The target is the type II toxin-antitoxin system HicB family antitoxin from Bacillota, or possibly one domain of it.

Target sequence: MNYEYEADEDGRYAGSIEEIEYIVADGANLEELRANLTHHLMDYVNDYMNEYQRYFNASNTKKHAPYVLRILFEDDAESVASMLHGDAQLE

Starting nanobody, numbered sequentially along the chain: QVQLVESGGGVVQAGGSLRLSCAASGSSSRIYATAWYRQAPGNVRRLVAAIKIRRGKTNYEDSVRGRFTISRDNAENTVSLQMNSLKPEDTAIYYCNVASKGYLTLFLGGSWGQGTQVTVSS

Here is the predicted structure of the unmutated complex.
């Protein structure tokens, strides 16, 4: 999975996951940004599975199911983080 | 704490248009995404449209694509939902919400405003 990011005016980074567009984070640096995106992704996966009928039957989150299921089988945050690849926004 | 104020709802005939506004105030947190939701009587709240602050990427529920447009006004720090070709099925309370961290949820949790009523008569 890929995430987009860019630096804010205050020197922090902001990013979002491209395949699951509703997951966003910030960080003081790119390593922190990636870690925060990972944490939010894992939280989203848990919510998805707890409310599966609602998420899977909604047109704008149904498409997330393959990614949710892929991440569900990972044992730890480091394994999930290894699946995220950064795409810098060109300016 | 971000305070969200929805406005622009009303009663309109089928085929008409409305423009909703979402103003965020009272917070120092950065906002990375804003979304509009709607809840019809007897139904669960559903995501209608979302816009990411960076690059302005948008996403729409299938039933509104081509009729509704979500946009951001950087000068006023507001997010709008332009609703055209309105149908009776669009009748609902419309809510906005933001992602300053984490993710936009569809259903439970988070803080919600009072919303703005949209009524489309046939």

All structures and binding effects here are computational estimates that only experiments could confirm.

The first trial made three mutations in the binder's CDR3, S100→N, K101→N and L106→M, and predicted affinity increased. K101 had only grazed the target, whereas N101 lay against target A25 and hydrogen-bonded to D26 and H40. A short amide can both donate and accept hydrogen bonds, which may suit this spot. M106 kept the leucine's contact with target Y55 and also reached Y22 and T61, while position 100 still had no lasting partner. The three shared the credit, and this design became the parent sequence.

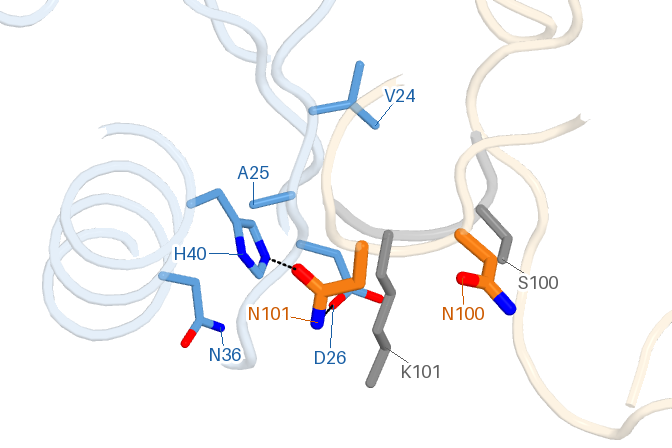
K101→N and S100→N near target A25, D26 and H40, with old side chains in gray, new ones in orange and target residues in blue. Here and below, any dashes link polar atoms that lie close in one sampled model; a bond that most other predictions lack is treated as absent in the text.

Next came Y32→D in CDR1, A50→R in CDR2 and L104→I in CDR3, a combination computed to be strongly unfavorable. The variant could not be placed reliably, so only the old contacts offered clues. Binder Y32 had covered target A14 and V24 and hydrogen-bonded to D26. An aspartate would remove that cover and put one acid near another. Binder A50 and L104 had both sat by target Y22.

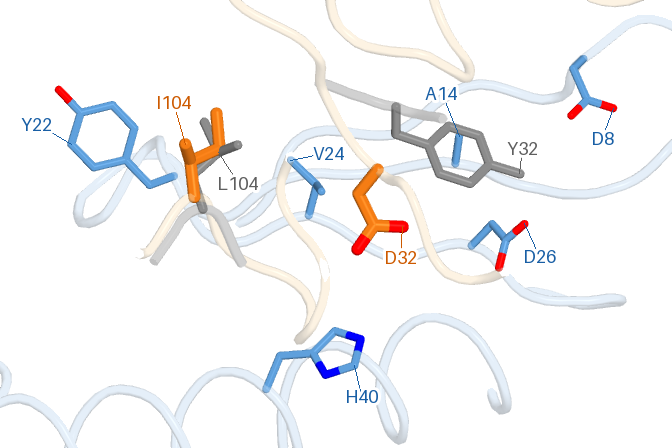
Y32→D and L104→I with target A14, Y22, V24 and D26.

With K52→R in CDR2 and L104→M and F107→W in CDR3, predicted affinity decreased, and no dependable pose emerged. Binder K52 had formed a salt bridge with target E4 and a hydrogen bond with S16, L104 had rested on target Y22, and F107 on target R54 and Y55. Each mutation preserved the general chemistry, so altered shape may have been the problem.

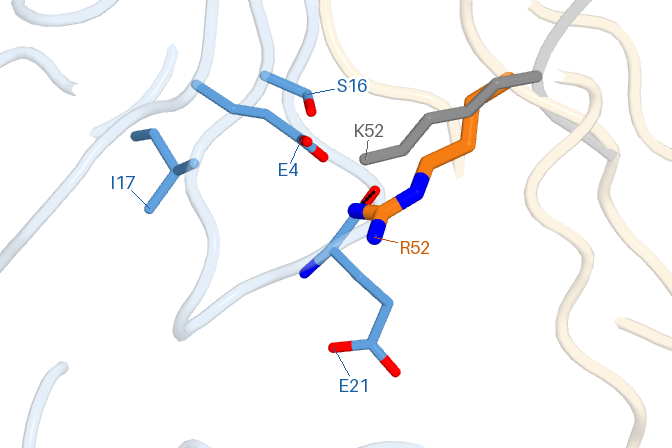
K52→R beside target E4, S16 and E21.

The fourth trial paired N101→K with F107→L, and the modelled interface deteriorated sharply. The binding mode became uncertain. Restoring the lysine probably sacrificed the asparagine's hydrogen bonds to target D26 and H40, while leucine offered target R54 and Y55 less surface than phenylalanine had.

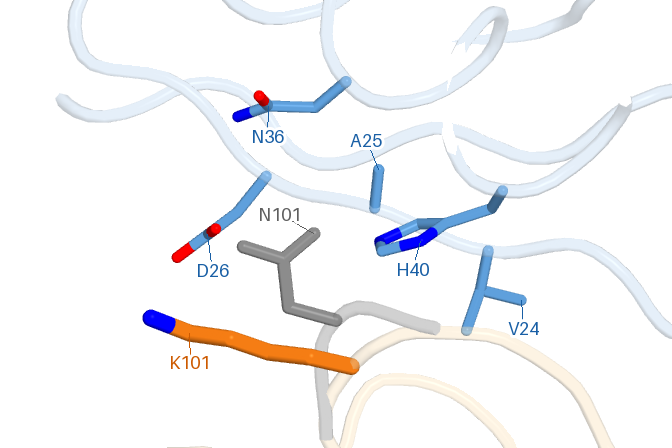
N101→K near target A25, D26 and H40.

A variant carrying A33→K in CDR1 with Y103→R and T105→L in CDR3 was far inferior by the score and had no trustworthy pose. Binder Y103 had nestled among target I23, H40, D43, Y44 and D47. Despite the acids there, the nonpolar surfaces of I23 and Y44 may make this a poor home for a charge. Binder A33 and T105 had only brushed target V24 and Y55, respectively.

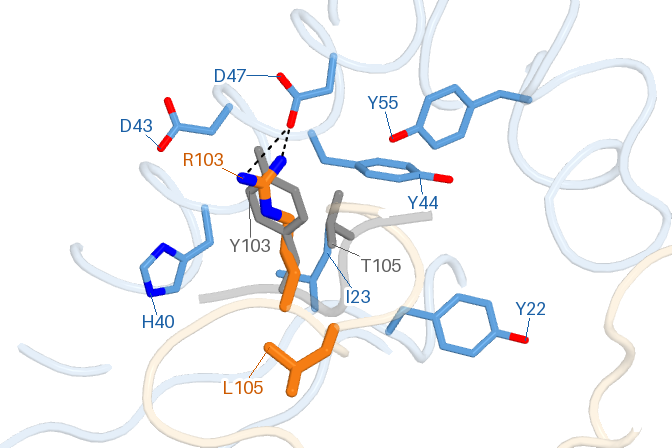
Y103→R and T105→L with target I23, H40, Y44, D47 and Y55.

Predicted affinity decreased steeply after N101→L, G102→M and L108→M, all in CDR3. No clear pose was found. Leucine could not reproduce the side-chain hydrogen bonds of binder N101. Binder G102 had paired backbone to backbone with V24 on a target strand, an approach that may leave little room for a side chain. Binder L108 had touched target E51.

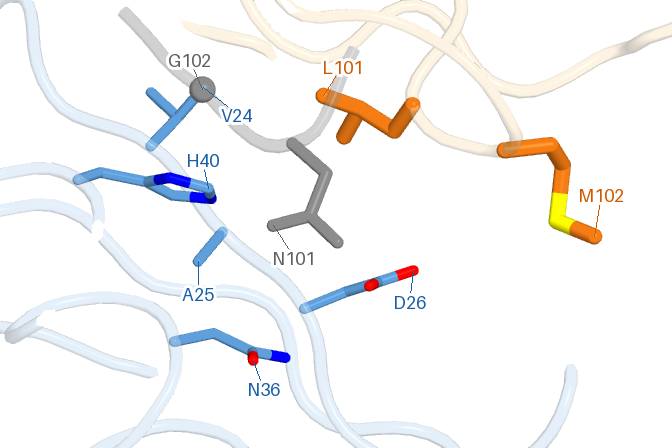
N101→L and G102→M laid onto the parent's pose, near target V24, D26 and H40.

The seventh trial, A50→V with Y103→F, left predicted affinity essentially unchanged. Binder V50 made firmer contact with target Y22. F103 stayed against target I23, D43 and Y44 but, lacking a hydroxyl, lost the hydrogen bond to D47. That bond was apparently dispensable, unless gains elsewhere offset it. The parent sequence was kept.

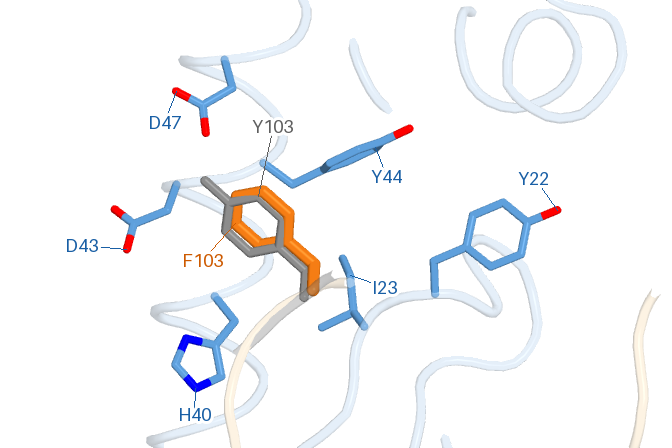
Y103→F among target I23, D43, Y44 and D47.

Changing CDR3 with G102→D, L104→V and F107→P was computed to be unfavorable, and left the binder's placement in doubt. Binder G102 and L104 had formed backbone hydrogen bonds with target V24 and Y22. Replacing the glycine or shortening the leucine could have disturbed this pairing, and proline would have constrained the loop near target R54 and Y55.

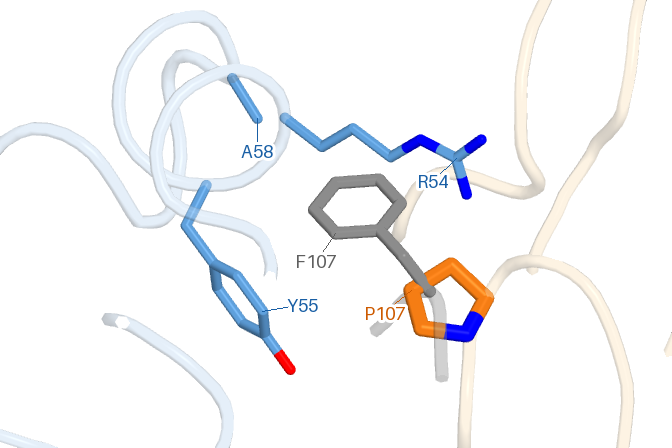
F107→P laid onto the parent's pose, beside target R54, Y55 and A58.

When N101→R, Y103→E and F107→G were combined, the modelled interface deteriorated greatly. No pose was convincing enough to interpret. The mutations removed the amide facing target H40, put a negative charge where binder Y103 had met target D43 and D47, and deleted the ring beside target Y55. Any of these could have contributed.

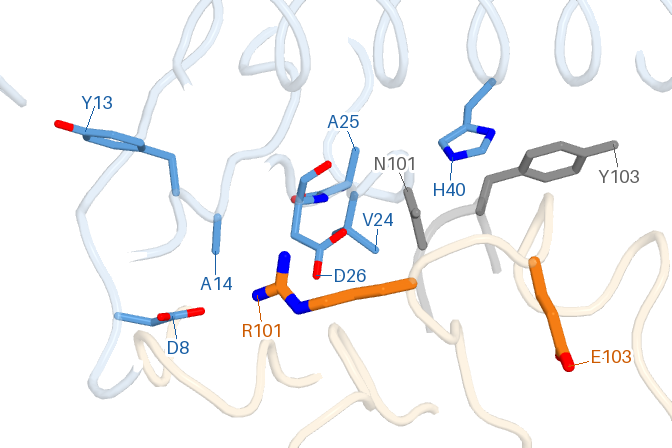
N101→R and Y103→E laid onto the parent's pose, with target V24, D26 and H40.

The tenth trial joined K57→R in CDR2 to N101→L and was much inferior by the score, with the complex left unresolved. Arginine could in principle have kept binder K57's salt bridge to target E4. The lost hydrogen bonding from binder N101 to target D26 and H40 therefore seemed the likelier cause, although the two were not separated.

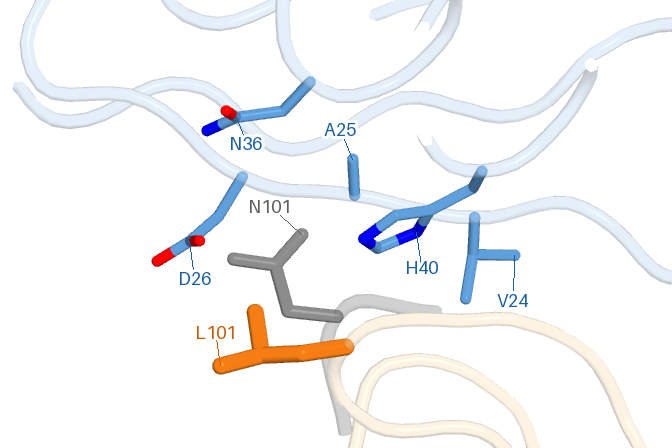
N101→L near target A25, D26 and H40.

With A33→M and T34→V in CDR1 and Y103→I in CDR3, predicted affinity increased substantially. Binder M33 settled against target V24, which alanine had scarcely reached, while V34 had no persistent target contact. I103 gave up the tyrosine's contacts with target D43 and D47 but kept I23, H40 and Y44. Better nonpolar fit at positions 33 and 103 was a plausible explanation, though neither was tested alone. All three mutations entered the parent sequence.

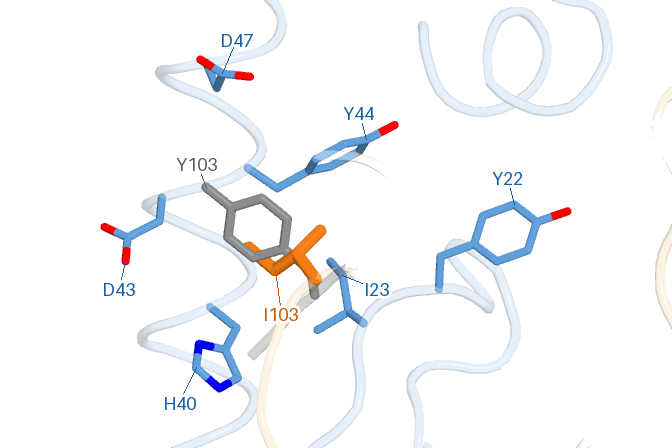
Y103→I among target I23, H40, Y44 and D47.

The combination of Y32→S, R55→E in CDR2 and G102→P was computed to be highly unfavorable. It yielded no credible pose. Serine could not match binder Y32's spread over target E6, A14, G15 and V24, and glutamate at 55 would bring a like charge toward target E6. Proline lacks a backbone NH, so it may have broken binder G102's pairing with target V24.

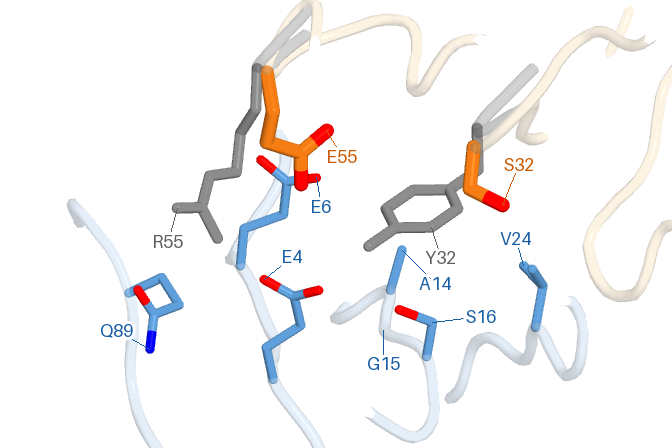
Y32→S and R55→E laid onto the parent's pose, near target E6, A14, V24 and Q89.

After N59→R in CDR2, G102→S and T105→W, the modelled interface deteriorated markedly, and the binder's position could not be established. In the parent sequence, binder N59 and T105 both touched target Y22, so their larger replacements may have crowded it. Even a small serine might also have hindered the backbone's approach to target V24.

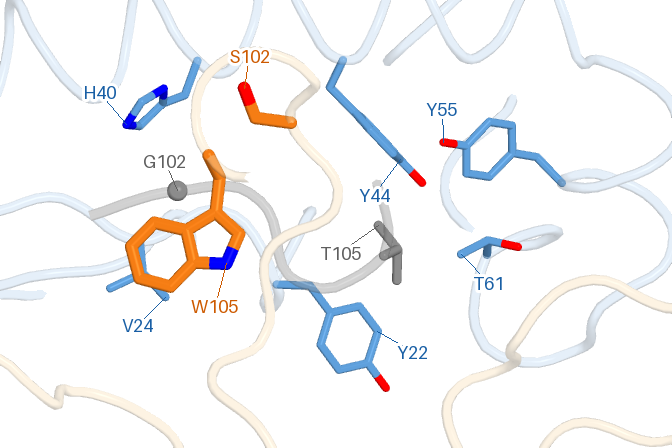
G102→S and T105→W laid onto the parent's pose, with target Y22, V24 and T61.

The fourteenth trial introduced R55→M, N101→R and M106→W, and predicted affinity decreased. Binder M55 leaned on target Q89. W106 hydrogen-bonded to target D47 and Y55 but lost the contact that methionine had been making with Y44. R101 only skimmed the target, losing the asparagine's contact with A25 and hydrogen bond to H40. Those losses may have outweighed the new bonds.

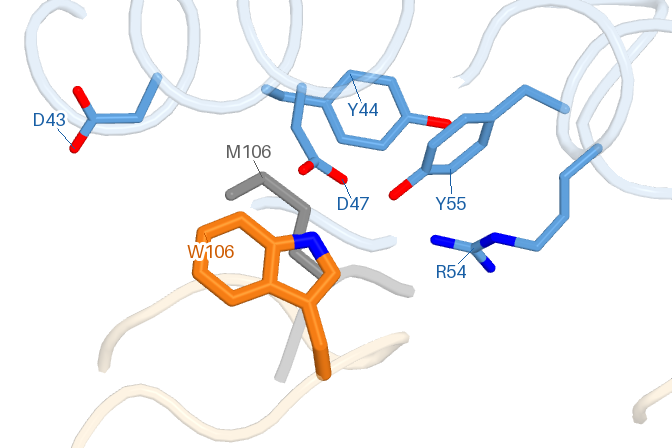
M106→W beside target Y44, D47 and Y55.

Together, Y32→R, N100→P and I103→V were far inferior by the score. Binder R32 formed salt bridges with target D8 and D26 but lost the tyrosine's contacts with E6 and G15. P100 gave up the hydrogen bond that N100 by then made to target D26, while V103 kept the isoleucine's partners. Binder R30 also ended up near target R12, a potentially repulsive pairing. New salt bridges were evidently not enough.

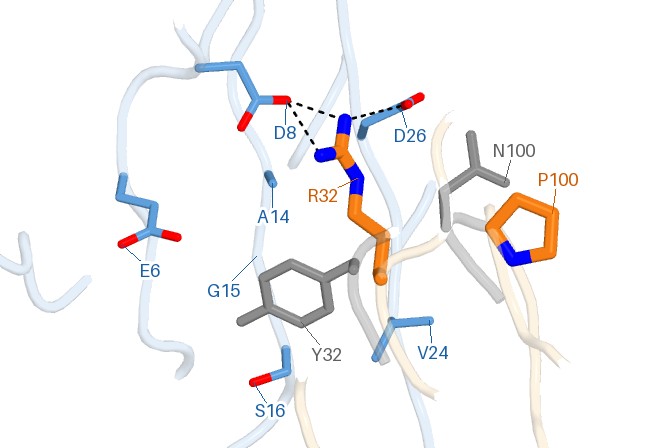
Y32→R and N100→P with target E6, D8, A14, V24 and D26.

Predicted affinity decreased sharply with R54→K in CDR2, G102→R and L108→F, and the pose shifted. Binder K54 still touched target E6 but lost the arginine's hydrogen bond to the A7 backbone. R102 lost the pairing with target V24, bonding instead to D26 and approaching the positively charged R12. Although F108 reached target D43 and Y44, binder N101 lost its bond to target H40, and I103 left H40 and Y44. The bulk at 102 may have displaced the loop.

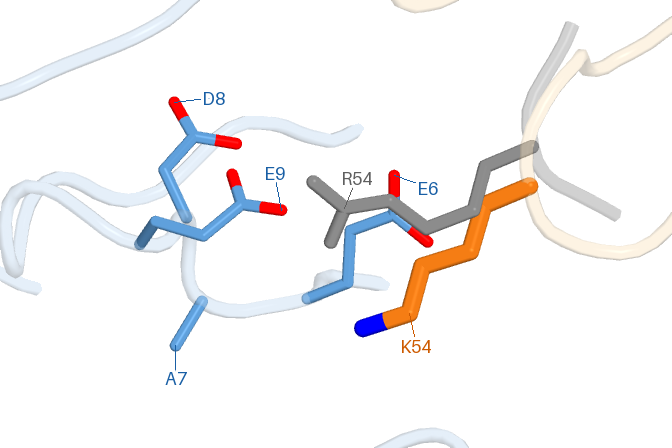
R54→K in the binder, beside target E6, A7 and D8.

The pair N101→R and M106→L was computed to be very unfavorable. Binder R101 gained a salt bridge with target D26, but lost the hydrogen bond to H40 and came close to target R12, as did binder R30. L106 no longer reached target Y44 or D47. Attraction to D26 seemed a poor trade for the lost contacts and the neighboring positive charge.

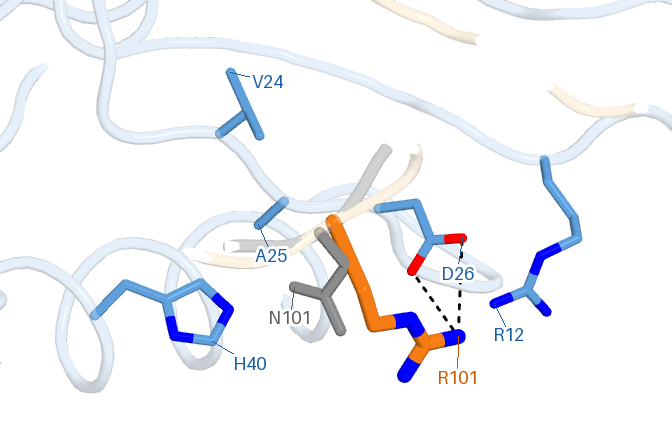
N101→R with target R12, D26 and H40.

In the eighteenth trial, N101→Y and T105→V, the modelled interface deteriorated considerably. The variant had no well-defined pose. A tyrosine may have been too large for the asparagine's place by target A25 and H40. Valine resembles threonine in shape, but would have removed a hydroxyl near target Y22 and T61.

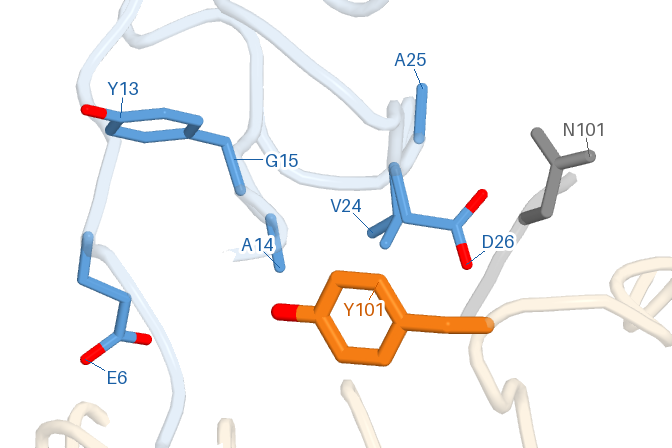
N101→Y laid onto the parent's pose, near target V24, A25 and D26.

With A50→W and F107→Q, predicted affinity increased greatly. Binder A50 had made only glancing contact with target Y22, whereas the broad ring of W50 lay against target E21. Position 107 had no stable partner in either this variant or its parent sequence. Elsewhere, binder K52 gained a salt bridge to target E21, Y32 a hydrogen bond to the target's S16 backbone, and R55 a contact with target E4. The tryptophan may have helped seat CDR2, but an indirect benefit from the glutamine could not be excluded. Both mutations were kept.

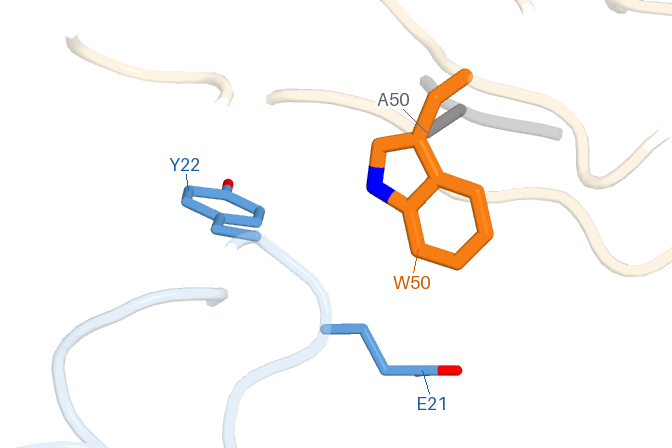
A50→W beside target E21 and Y22.

That design was the best overall, far superior to the start by the score and with a confidently predicted interface. It carried A33→M, T34→V, A50→W, S100→N, K101→N, Y103→I, L106→M and F107→Q.

Final sequence: QVQLVESGGGVVQAGGSLRLSCAASGSSSRIYMVAWYRQAPGNVRRLVAWIKIRRGKTNYEDSVRGRFTISRDNAENTVSLQMNSLKPEDTAIYYCNVANNGILTMQLGGSWGQGTQVTVSS

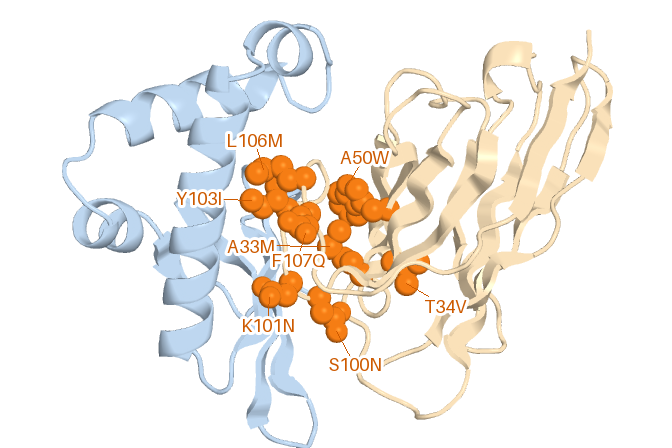
The final complex, with the target in pale blue, the binder in pale orange and side chains that differ from the start as orange spheres.

Against this target, the predictions favored a CDR3 whose backbone paired with target Y22, V24 and D26, through binder L104, G102 and N100. Glycine at 102 and asparagine at 101, bonded to target H40, looked especially worth keeping, since every variant replacing either fared worse, though always alongside other mutations. The preferred design had a nonpolar isoleucine at 103 against target H40 and Y44, leucine at 104 and threonine at 105 on target Y22, and a flexible methionine at 106 by target D47.

Outside CDR3, the predictions favored broad or nonpolar side chains: binder Y32 across target A14, G15 and V24, M33 on V24, and W50 on E21. Positive charge suited the acidic patch of target E4, E6 and E21, met by binder R30, K52, R54, R55 and K57. They disfavored designs with a charge at binder 103, a small or charged replacement for Y32, or arginine at 101 or 102, where it could approach target R12. Preserving the backbone pairing and the close fit around it appeared to matter more than adding salt bridges.